# Mutating a minibinder against a Streptomyces transcriptional regulator

The target was a helix-turn-helix transcriptional regulator from Streptomyces.

Target sequence: GAAPRPRGPTAPGSHPGGYRELSGREVEVLRLVAEGQSNKAIGVSMGLSALTVKSHLARIARKLGTGDRAGMVAVALRTGIIH

Starting binder sequence: NEEEERRRIEYELAKILFKSYEDIDKIDYDKMSEEEIERKLAKIRERFERKIREAIRKSKNRRLMEEIAKKMSKRLERVIERRLEEARRKKQQQ

Backbone model:
Amino acid sequence: GAAPRPRGPTAPGSHPGGYRELSGREVEVLRLVAEGQSNKAIGVSMGLSALTVKSHLARIARKLGTGDRAGMVAVALRTGIIH
Amino acid sequence: NEEEERRRIEYELAKILFKSYEDIDKIDYDKMSEEEIERKLAKIRERFERKIREAIRKSKNRRLMEEIAKKMSKRLERVIERRLEEARRKKQQQ
Repeated sequence: GAAPRPRGPTAPGSHPGGYRELSGREVEVLRLVAEGQSNKAIGVSMGLSALTVKSHLARIARKLGTGDRAGMVAVALRTGIIH
Repeated sequence: NEEEERRRIEYELAKILFKSYEDIDKIDYDKMSEEEIERKLAKIRERFERKIREAIRKSKNRRLMEEIAKKMSKRLERVIERRLEEARRKKQQQ
């Protein structure tokens, strides 16, 4: 069968900073942040230190193209990750 | 365009919501009485509602602002209810 065509860096929108590149674990961290849980509470829930949670949030923010936790909440509401 | 306006409104209201989350987290649930916790949560709700009303009043697109604000308000109420219930349960176990 034919292999899918490779896609290089070309079209607008081929390099989005959106949530679609988040892993399932990253989506869960985003959900917990949008539900109002602290980094400490998220860490307890996931078996991670608060510092490790902070690092995950920074990575998620870069993937979403947002600079802060408020932006993460805004994206979560827009995309339907939370209600 | 309208999508950019929705994103701007979402971000504006999310800032108000997240500030409320921060204030809720600062309450000293272990040392404060249930009555004091209830009073502090009520003040946070009042401030949130005031900021929401101000945002709606100033908005050039009040219907969209109200729509998104309703979702944010429901979210805050759930968080407040959860934190108050947790505090009540913990104090009843003493």

Every structure and outcome described here was computed, and none was measured by experiment.

## Step 1: Y21→H

Replacing Y21, in the binder's first helix, with histidine ranked worse than the starting design. The tyrosine had hydrogen-bonded to the backbone of target A34 and lain against A34, E35 and G36. Histidine may have been too short to cover this patch, but the variant could not be placed reliably on the target, so its contacts were unknown. The mutation was discarded.

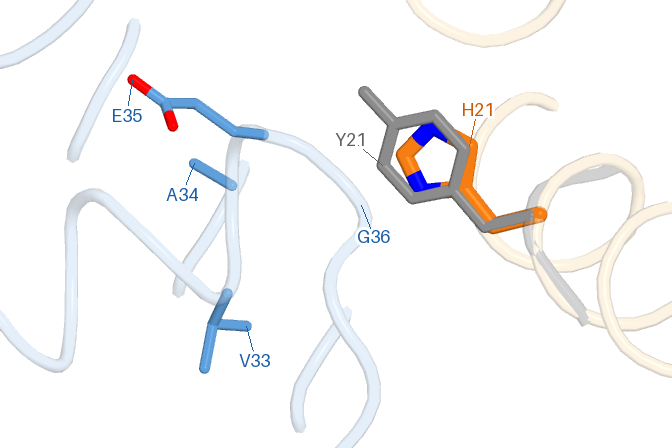
Y21→H overlaid on the earlier pose near target V33, A34, E35 and G36, with the old side chain gray, the new one orange and target residues blue. Only one of the repeated predictions is pictured each time, with dashes for its possible hydrogen bonds; the discussion ignores those that don't recur across predictions.

## Step 2: R75→H

Histidine at position 75, in the binder's third helix, scored above the starting design. Arginine had rested on target I82 and hydrogen-bonded to the backbone of H83. Histidine gave up that bond but touched L77, I82 and H83, suggesting that a compact ring fitted this partly hydrophobic surface better than a long, charged chain. This variant became the incumbent, the design to beat.

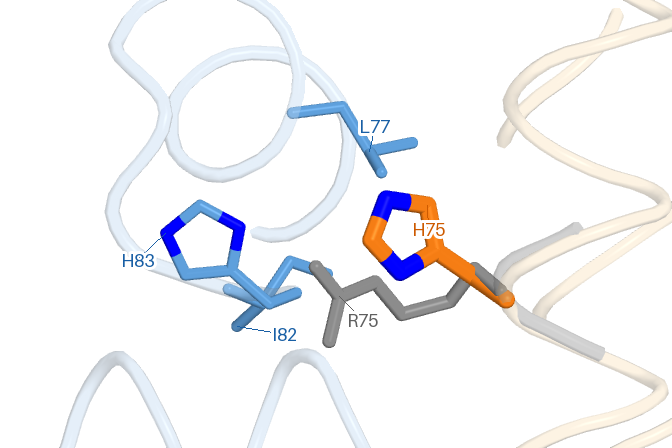
R75→H beside target L77, I82 and H83, with the old binder overlaid on the new pose.

## Step 3: Y21→F

The mutation Y21→F was predicted to strengthen binding greatly. Removing the hydroxyl cost the hydrogen bond to target A34, yet the ring stayed against A34 and G36 and now reached V73. The added nonpolar contact, with no hydroxyl to accommodate, probably outweighed the lost bond. F21 joined H75 in the incumbent, where the histidine now hydrogen-bonded to the A34 backbone.

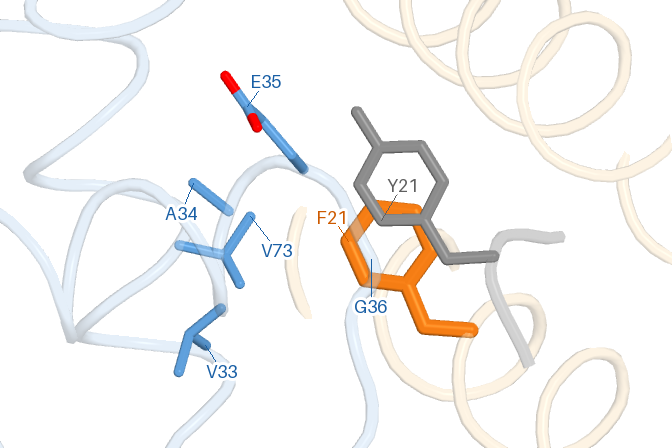
Y21→F among target V33, A34, E35, G36 and V73.

## Step 4: Y11→V

Valine in place of Y11, in the binder's first helix, scored far below the incumbent. Tyrosine had spread across target P12, D68, A70 and G71 and hydrogen-bonded to D68, whereas valine only grazed A74. Alanine and glycine leave a surface that a flat ring can approach closely, and the short, branched side chain apparently could not replace either that fit or the bond.

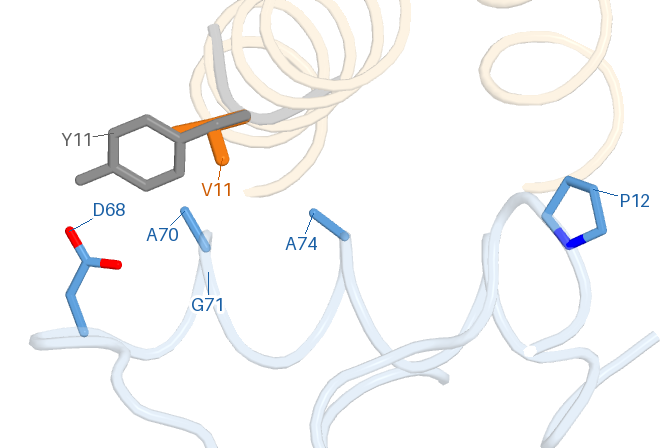
Y11→V with target P12, D68, A70, G71 and A74.

## Step 5: Y11→F

Phenylalanine at the same position also ranked far worse. Although it lacked only the hydroxyl, it held no lasting contact with the target. Elsewhere, binder F21 lost target V73 and binder H75 lost target L77. The hydrogen bond to D68 therefore seemed to anchor the ring and help seat the rest of the binder. The same chemical change that had helped at position 21 was costly here, and Y11 stayed.

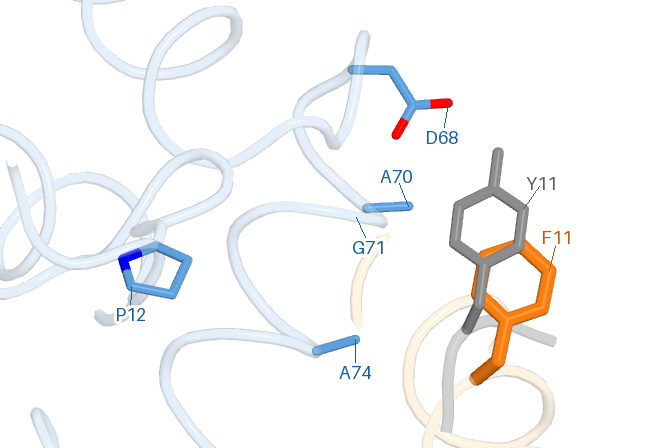
Y11→F near target P12, D68, A70, G71 and A74.

## Step 6: H75→Q

With glutamine at position 75, the binder scored about level with the incumbent. Like histidine, it hydrogen-bonded to the backbone of target A34 and leaned on L77 and I82, although binder F21 slipped off target V73. A ring thus appeared unnecessary if a neutral side chain of similar reach could donate the bond. H75 was retained.

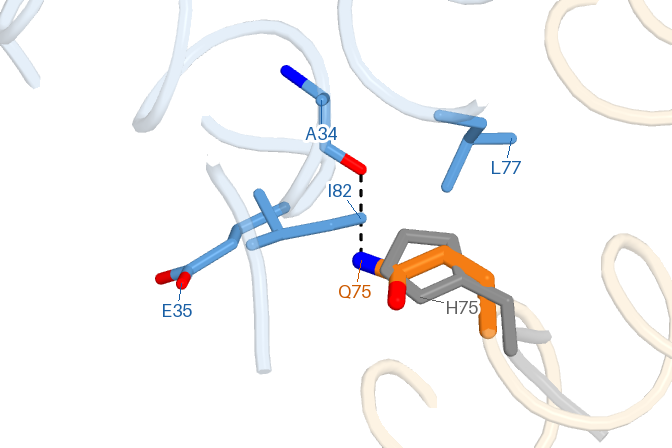
H75→Q beside target A34, E35, L77 and I82.

## Step 7: R7→K

Exchanging R7 for lysine in the binder's first helix was predicted to be harmless, though no improvement. The arginine had sat close to the like charge of target R78. Lysine lay against that residue, and the binder's own R78 gained a contact with target H83. Since the position remained positive, any repulsion presumably persisted. The mutation was not kept.

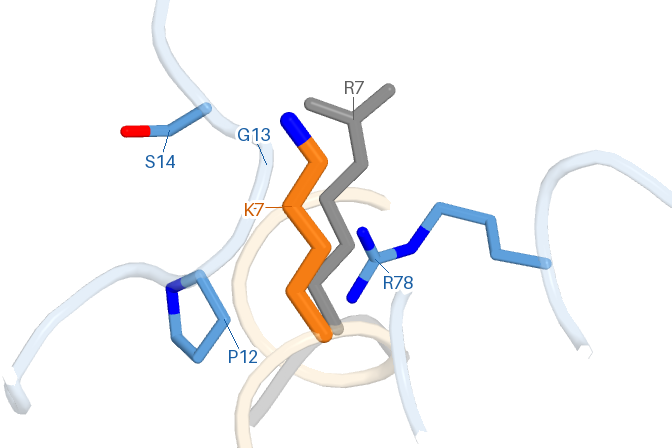
R7→K with target P12, G13, S14 and R78.

## Step 8: H75→D

Aspartate at position 75 was predicted to weaken binding severely. The histidine's contacts with target A34, L77 and I82 gave way to a complex too uncertain to interpret. Chemistry offered a possible reason: a charged carboxylate cannot donate a hydrogen bond to a backbone carbonyl, and it is costly to bury against leucine and isoleucine.

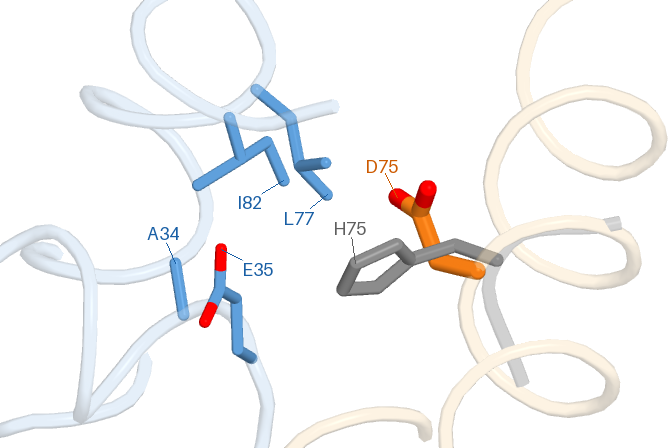
H75→D overlaid on the earlier pose near target A34, E35, L77 and I82.

## Step 9: Y11→I

The isoleucine variant at position 11 ranked far below the incumbent. Like valine, it merely brushed target A74, losing the tyrosine's packing and its bond to D68. Binder A14 gained target A70 and binder R78 gained target H83, while F21 lost target V73. Hydrophobic bulk alone seemed a poor substitute for tyrosine.

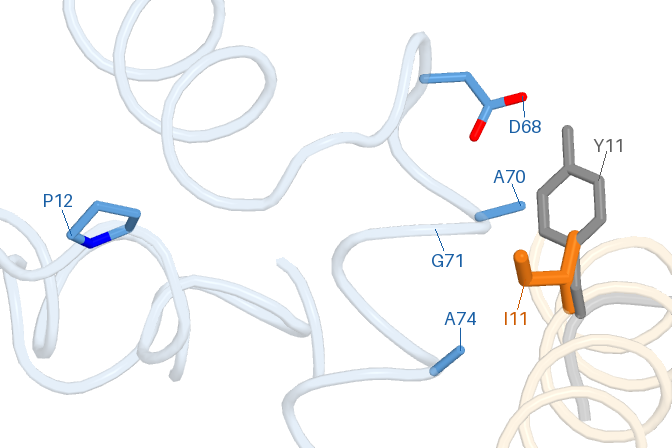
Y11→I among target P12, D68, A70, G71 and A74.

## Step 10: H75→R

Restoring the original arginine at position 75 was predicted to be very harmful. It returned to target I82 and the backbone of H83, abandoning L77 and the hydrogen bond to A34. This reversal cost more than step 2 had gained, perhaps because histidine, with F21 now present, had the A34 bond to lose as well.

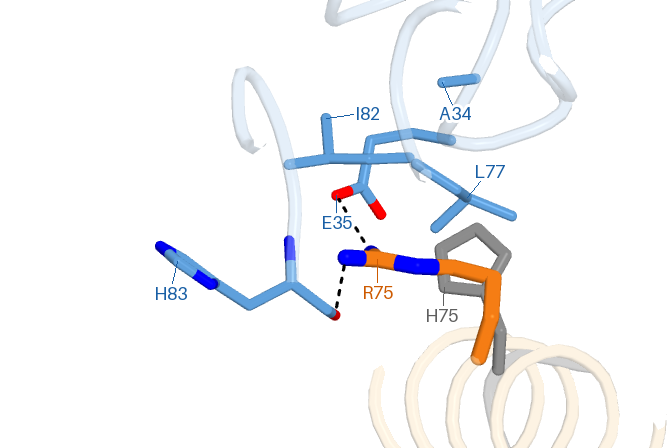
H75→R with target A34, E35, L77, I82 and H83.

## Step 11: Y11→R

Arginine at position 11 scored far below tyrosine. It might in principle have paired with target D68, but it made only glancing contact with A74, and binder H75 lost target L77. As with the other replacements, the likely problem was that it could not supply both a flat ring and a correctly placed hydrogen bond.

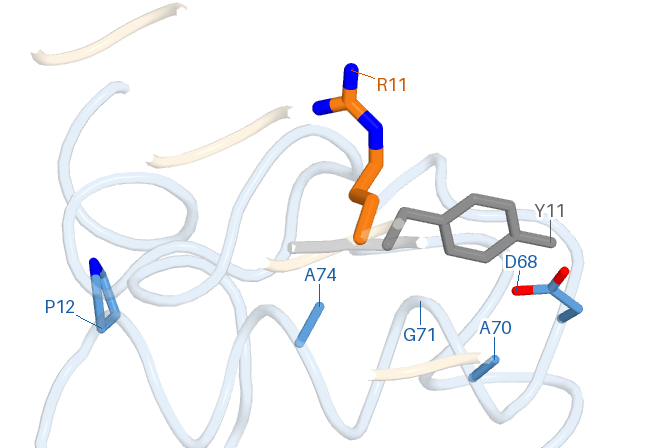
Y11→R near target P12, D68, A70, G71 and A74.

## Step 12: E86→Y

The ranking hardly moved when E86, late in the binder's third helix, became tyrosine. Neither side chain engaged the target consistently, so the added ring apparently had nothing to settle against. The incumbent was unchanged.

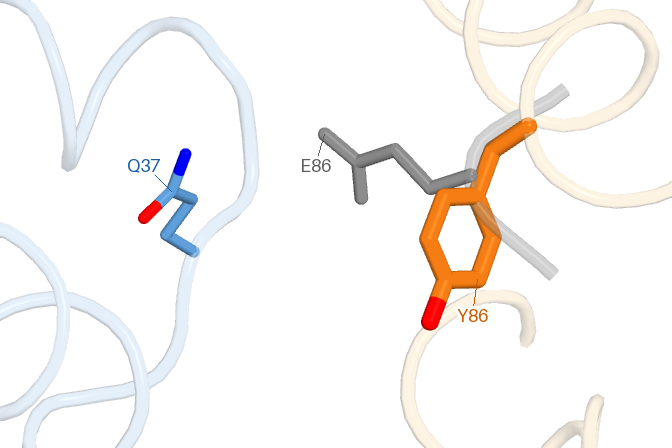
E86→Y with target Q37.

## Step 13: K15→E

Reversing the charge of K15, in the binder's first helix, was predicted to weaken binding. Both lysine and glutamate touched target A70, but glutamate also brought a negative charge close to target D68. Because the packing survived, repulsion was the likeliest explanation, and K15 was kept.

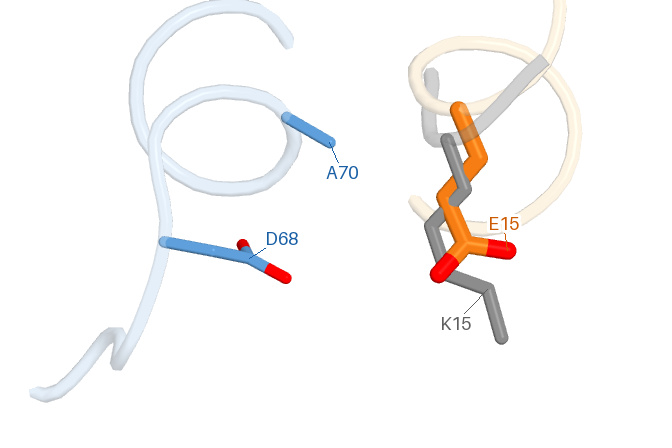
K15→E beside target D68 and A70.

## Step 14: H75→F

Phenylalanine ranked far worse than histidine at position 75. It made contact with target A34, L77 and I82 but could not hydrogen-bond to the A34 backbone, and binder F21 lost its own contact with A34. The larger ring may have crowded its neighbour. Together with the glutamine result, this suggested that the site needed a modest-sized donor more than extra hydrophobic surface.

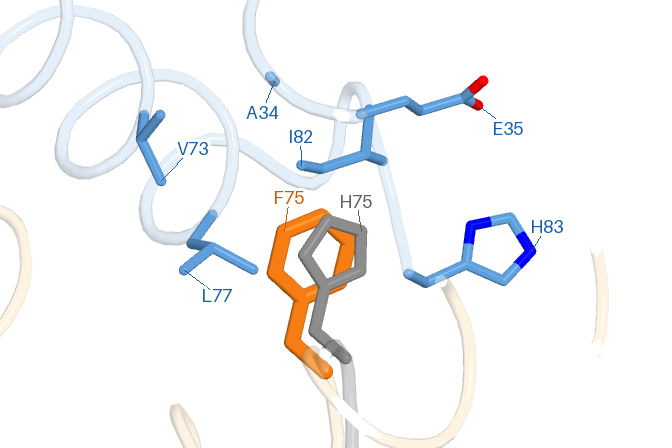
H75→F among target A34, E35, V73, L77, I82 and H83.

## Step 15: R82→K

Lysine in place of R82, in the binder's third helix, was predicted to be harmless. Both residues formed a salt bridge with target E35, and the variant added a contact between binder R78 and target H83. Either positive side chain appeared to serve, and with no clear gain R82 remained.

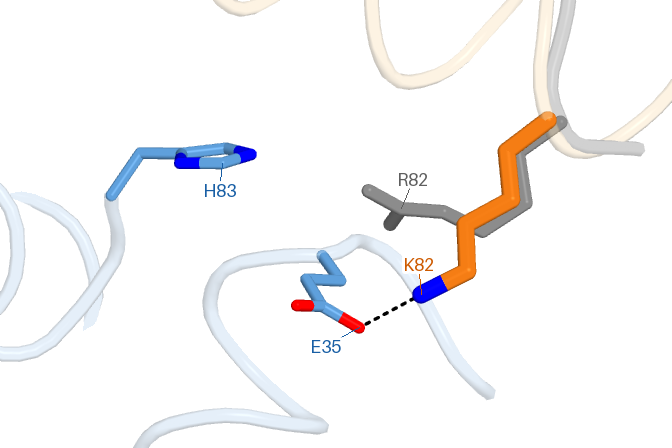
R82→K with target E35 and H83.

## Step 16: F21→R

The mutation F21→R scored about the same as the incumbent. Phenylalanine's packing on target A34, G36 and V73 was exchanged for contact with E35 and hydrogen bonds to the backbones of A34 and E35. Binder H75 shifted its hydrogen bond from target A34 to the backbone of H83, and both it and binder R78 came to rest on H83. This more polar arrangement seemingly made up for the lost packing, so position 21 did not strictly need a ring. F21 was nevertheless carried forward.

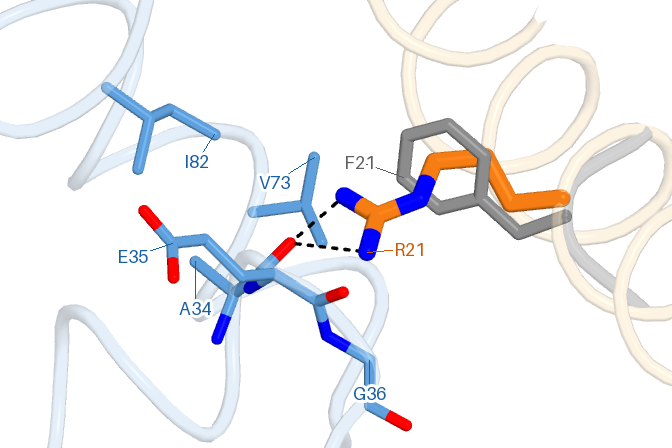
F21→R near target A34, E35, G36, V73 and I82, with the old binder overlaid on the new pose.

## Step 17: D25→N

Asparagine in place of D25, one helical turn beyond F21, ranked better than the incumbent. Aspartate had hydrogen-bonded to target S38, whereas asparagine bonded to the backbone of G36 in the same loop. An amide can donate to a backbone carbonyl, and removing a negative charge in the vicinity of target E35 may also have helped. N25 entered the incumbent.

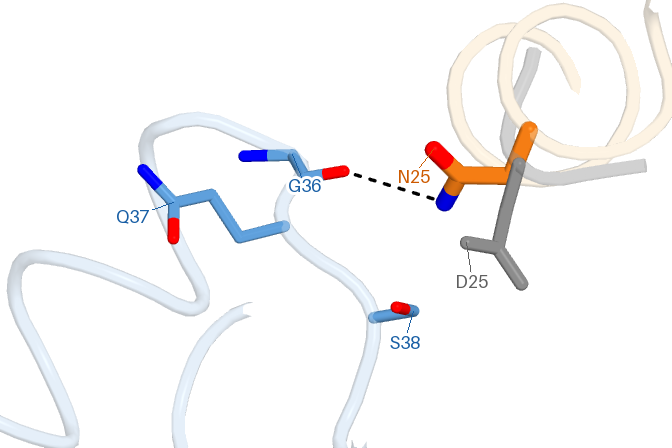
D25→N beside target G36, Q37 and S38.

## Step 18: E5→A

Alanine at position 5, near the start of the binder's first helix, left the ranking essentially unchanged. Neither glutamate nor alanine maintained contact with the target, consistent with a position outside the interface. The mutation was not adopted.

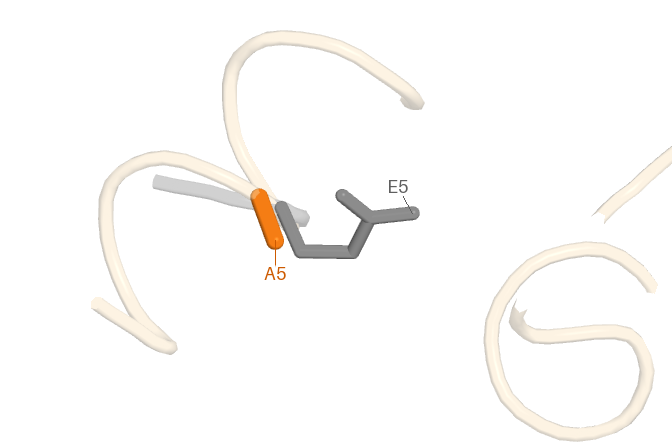
E5→A, with no target residue close enough to be drawn.

## The resulting design: Y21→F + D25→N + R75→H

The best design carried Y21→F + D25→N + R75→H. It ranked far better than the starting binder, and its interface was predicted with confidence.

Final binder sequence: NEEEERRRIEYELAKILFKSFEDINKIDYDKMSEEEIERKLAKIRERFERKIREAIRKSKNRRLMEEIAKKMSKHLERVIERRLEEARRKKQQQ

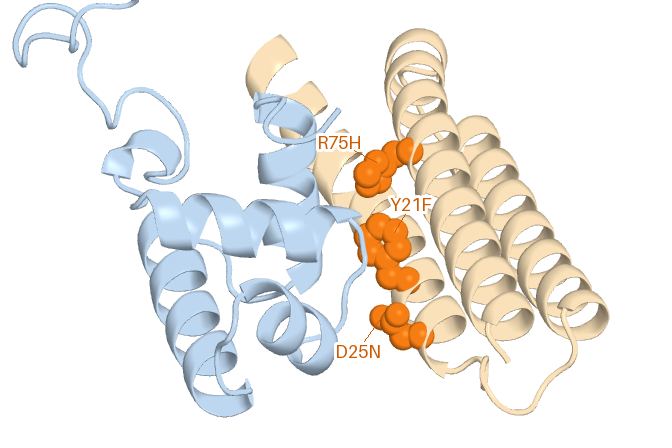
The final complex, with the target pale blue, the binder pale orange and the side chains that differed from the start as orange spheres.

## What the target wanted from a binder

On the binder's first helix, the predictions favored tyrosine at position 11, lying over target A70 and G71 and hydrogen-bonding to D68. Valine, isoleucine, phenylalanine and arginine all ranked far worse. Position 21 did best with phenylalanine against target A34, G36 and V73, or with arginine bonding to the nearby backbone; tyrosine and histidine were poorer. Asparagine was preferred to aspartate at position 25, beside target G36, and lysine to glutamate at position 15, near target D68.

On the third helix, the predictions favored histidine or glutamine at position 75, medium-sized neutral donors that could reach the backbone of target A34 while packing on L77 and I82. Aspartate, arginine and phenylalanine were the residues to avoid there. Either arginine or lysine at position 82 paired with target E35.

Other modelled contacts were never tested by mutation: binder E10 formed a salt bridge with target R78, A14 met target V73 and A74, F18 covered target R69 and A70, and M72 touched target L77. Binder R78, V79 and R83 added contacts with target H83, E35 and G36, respectively. The mutations at positions 5 and 86, which lacked stable contacts, offered no predicted gain.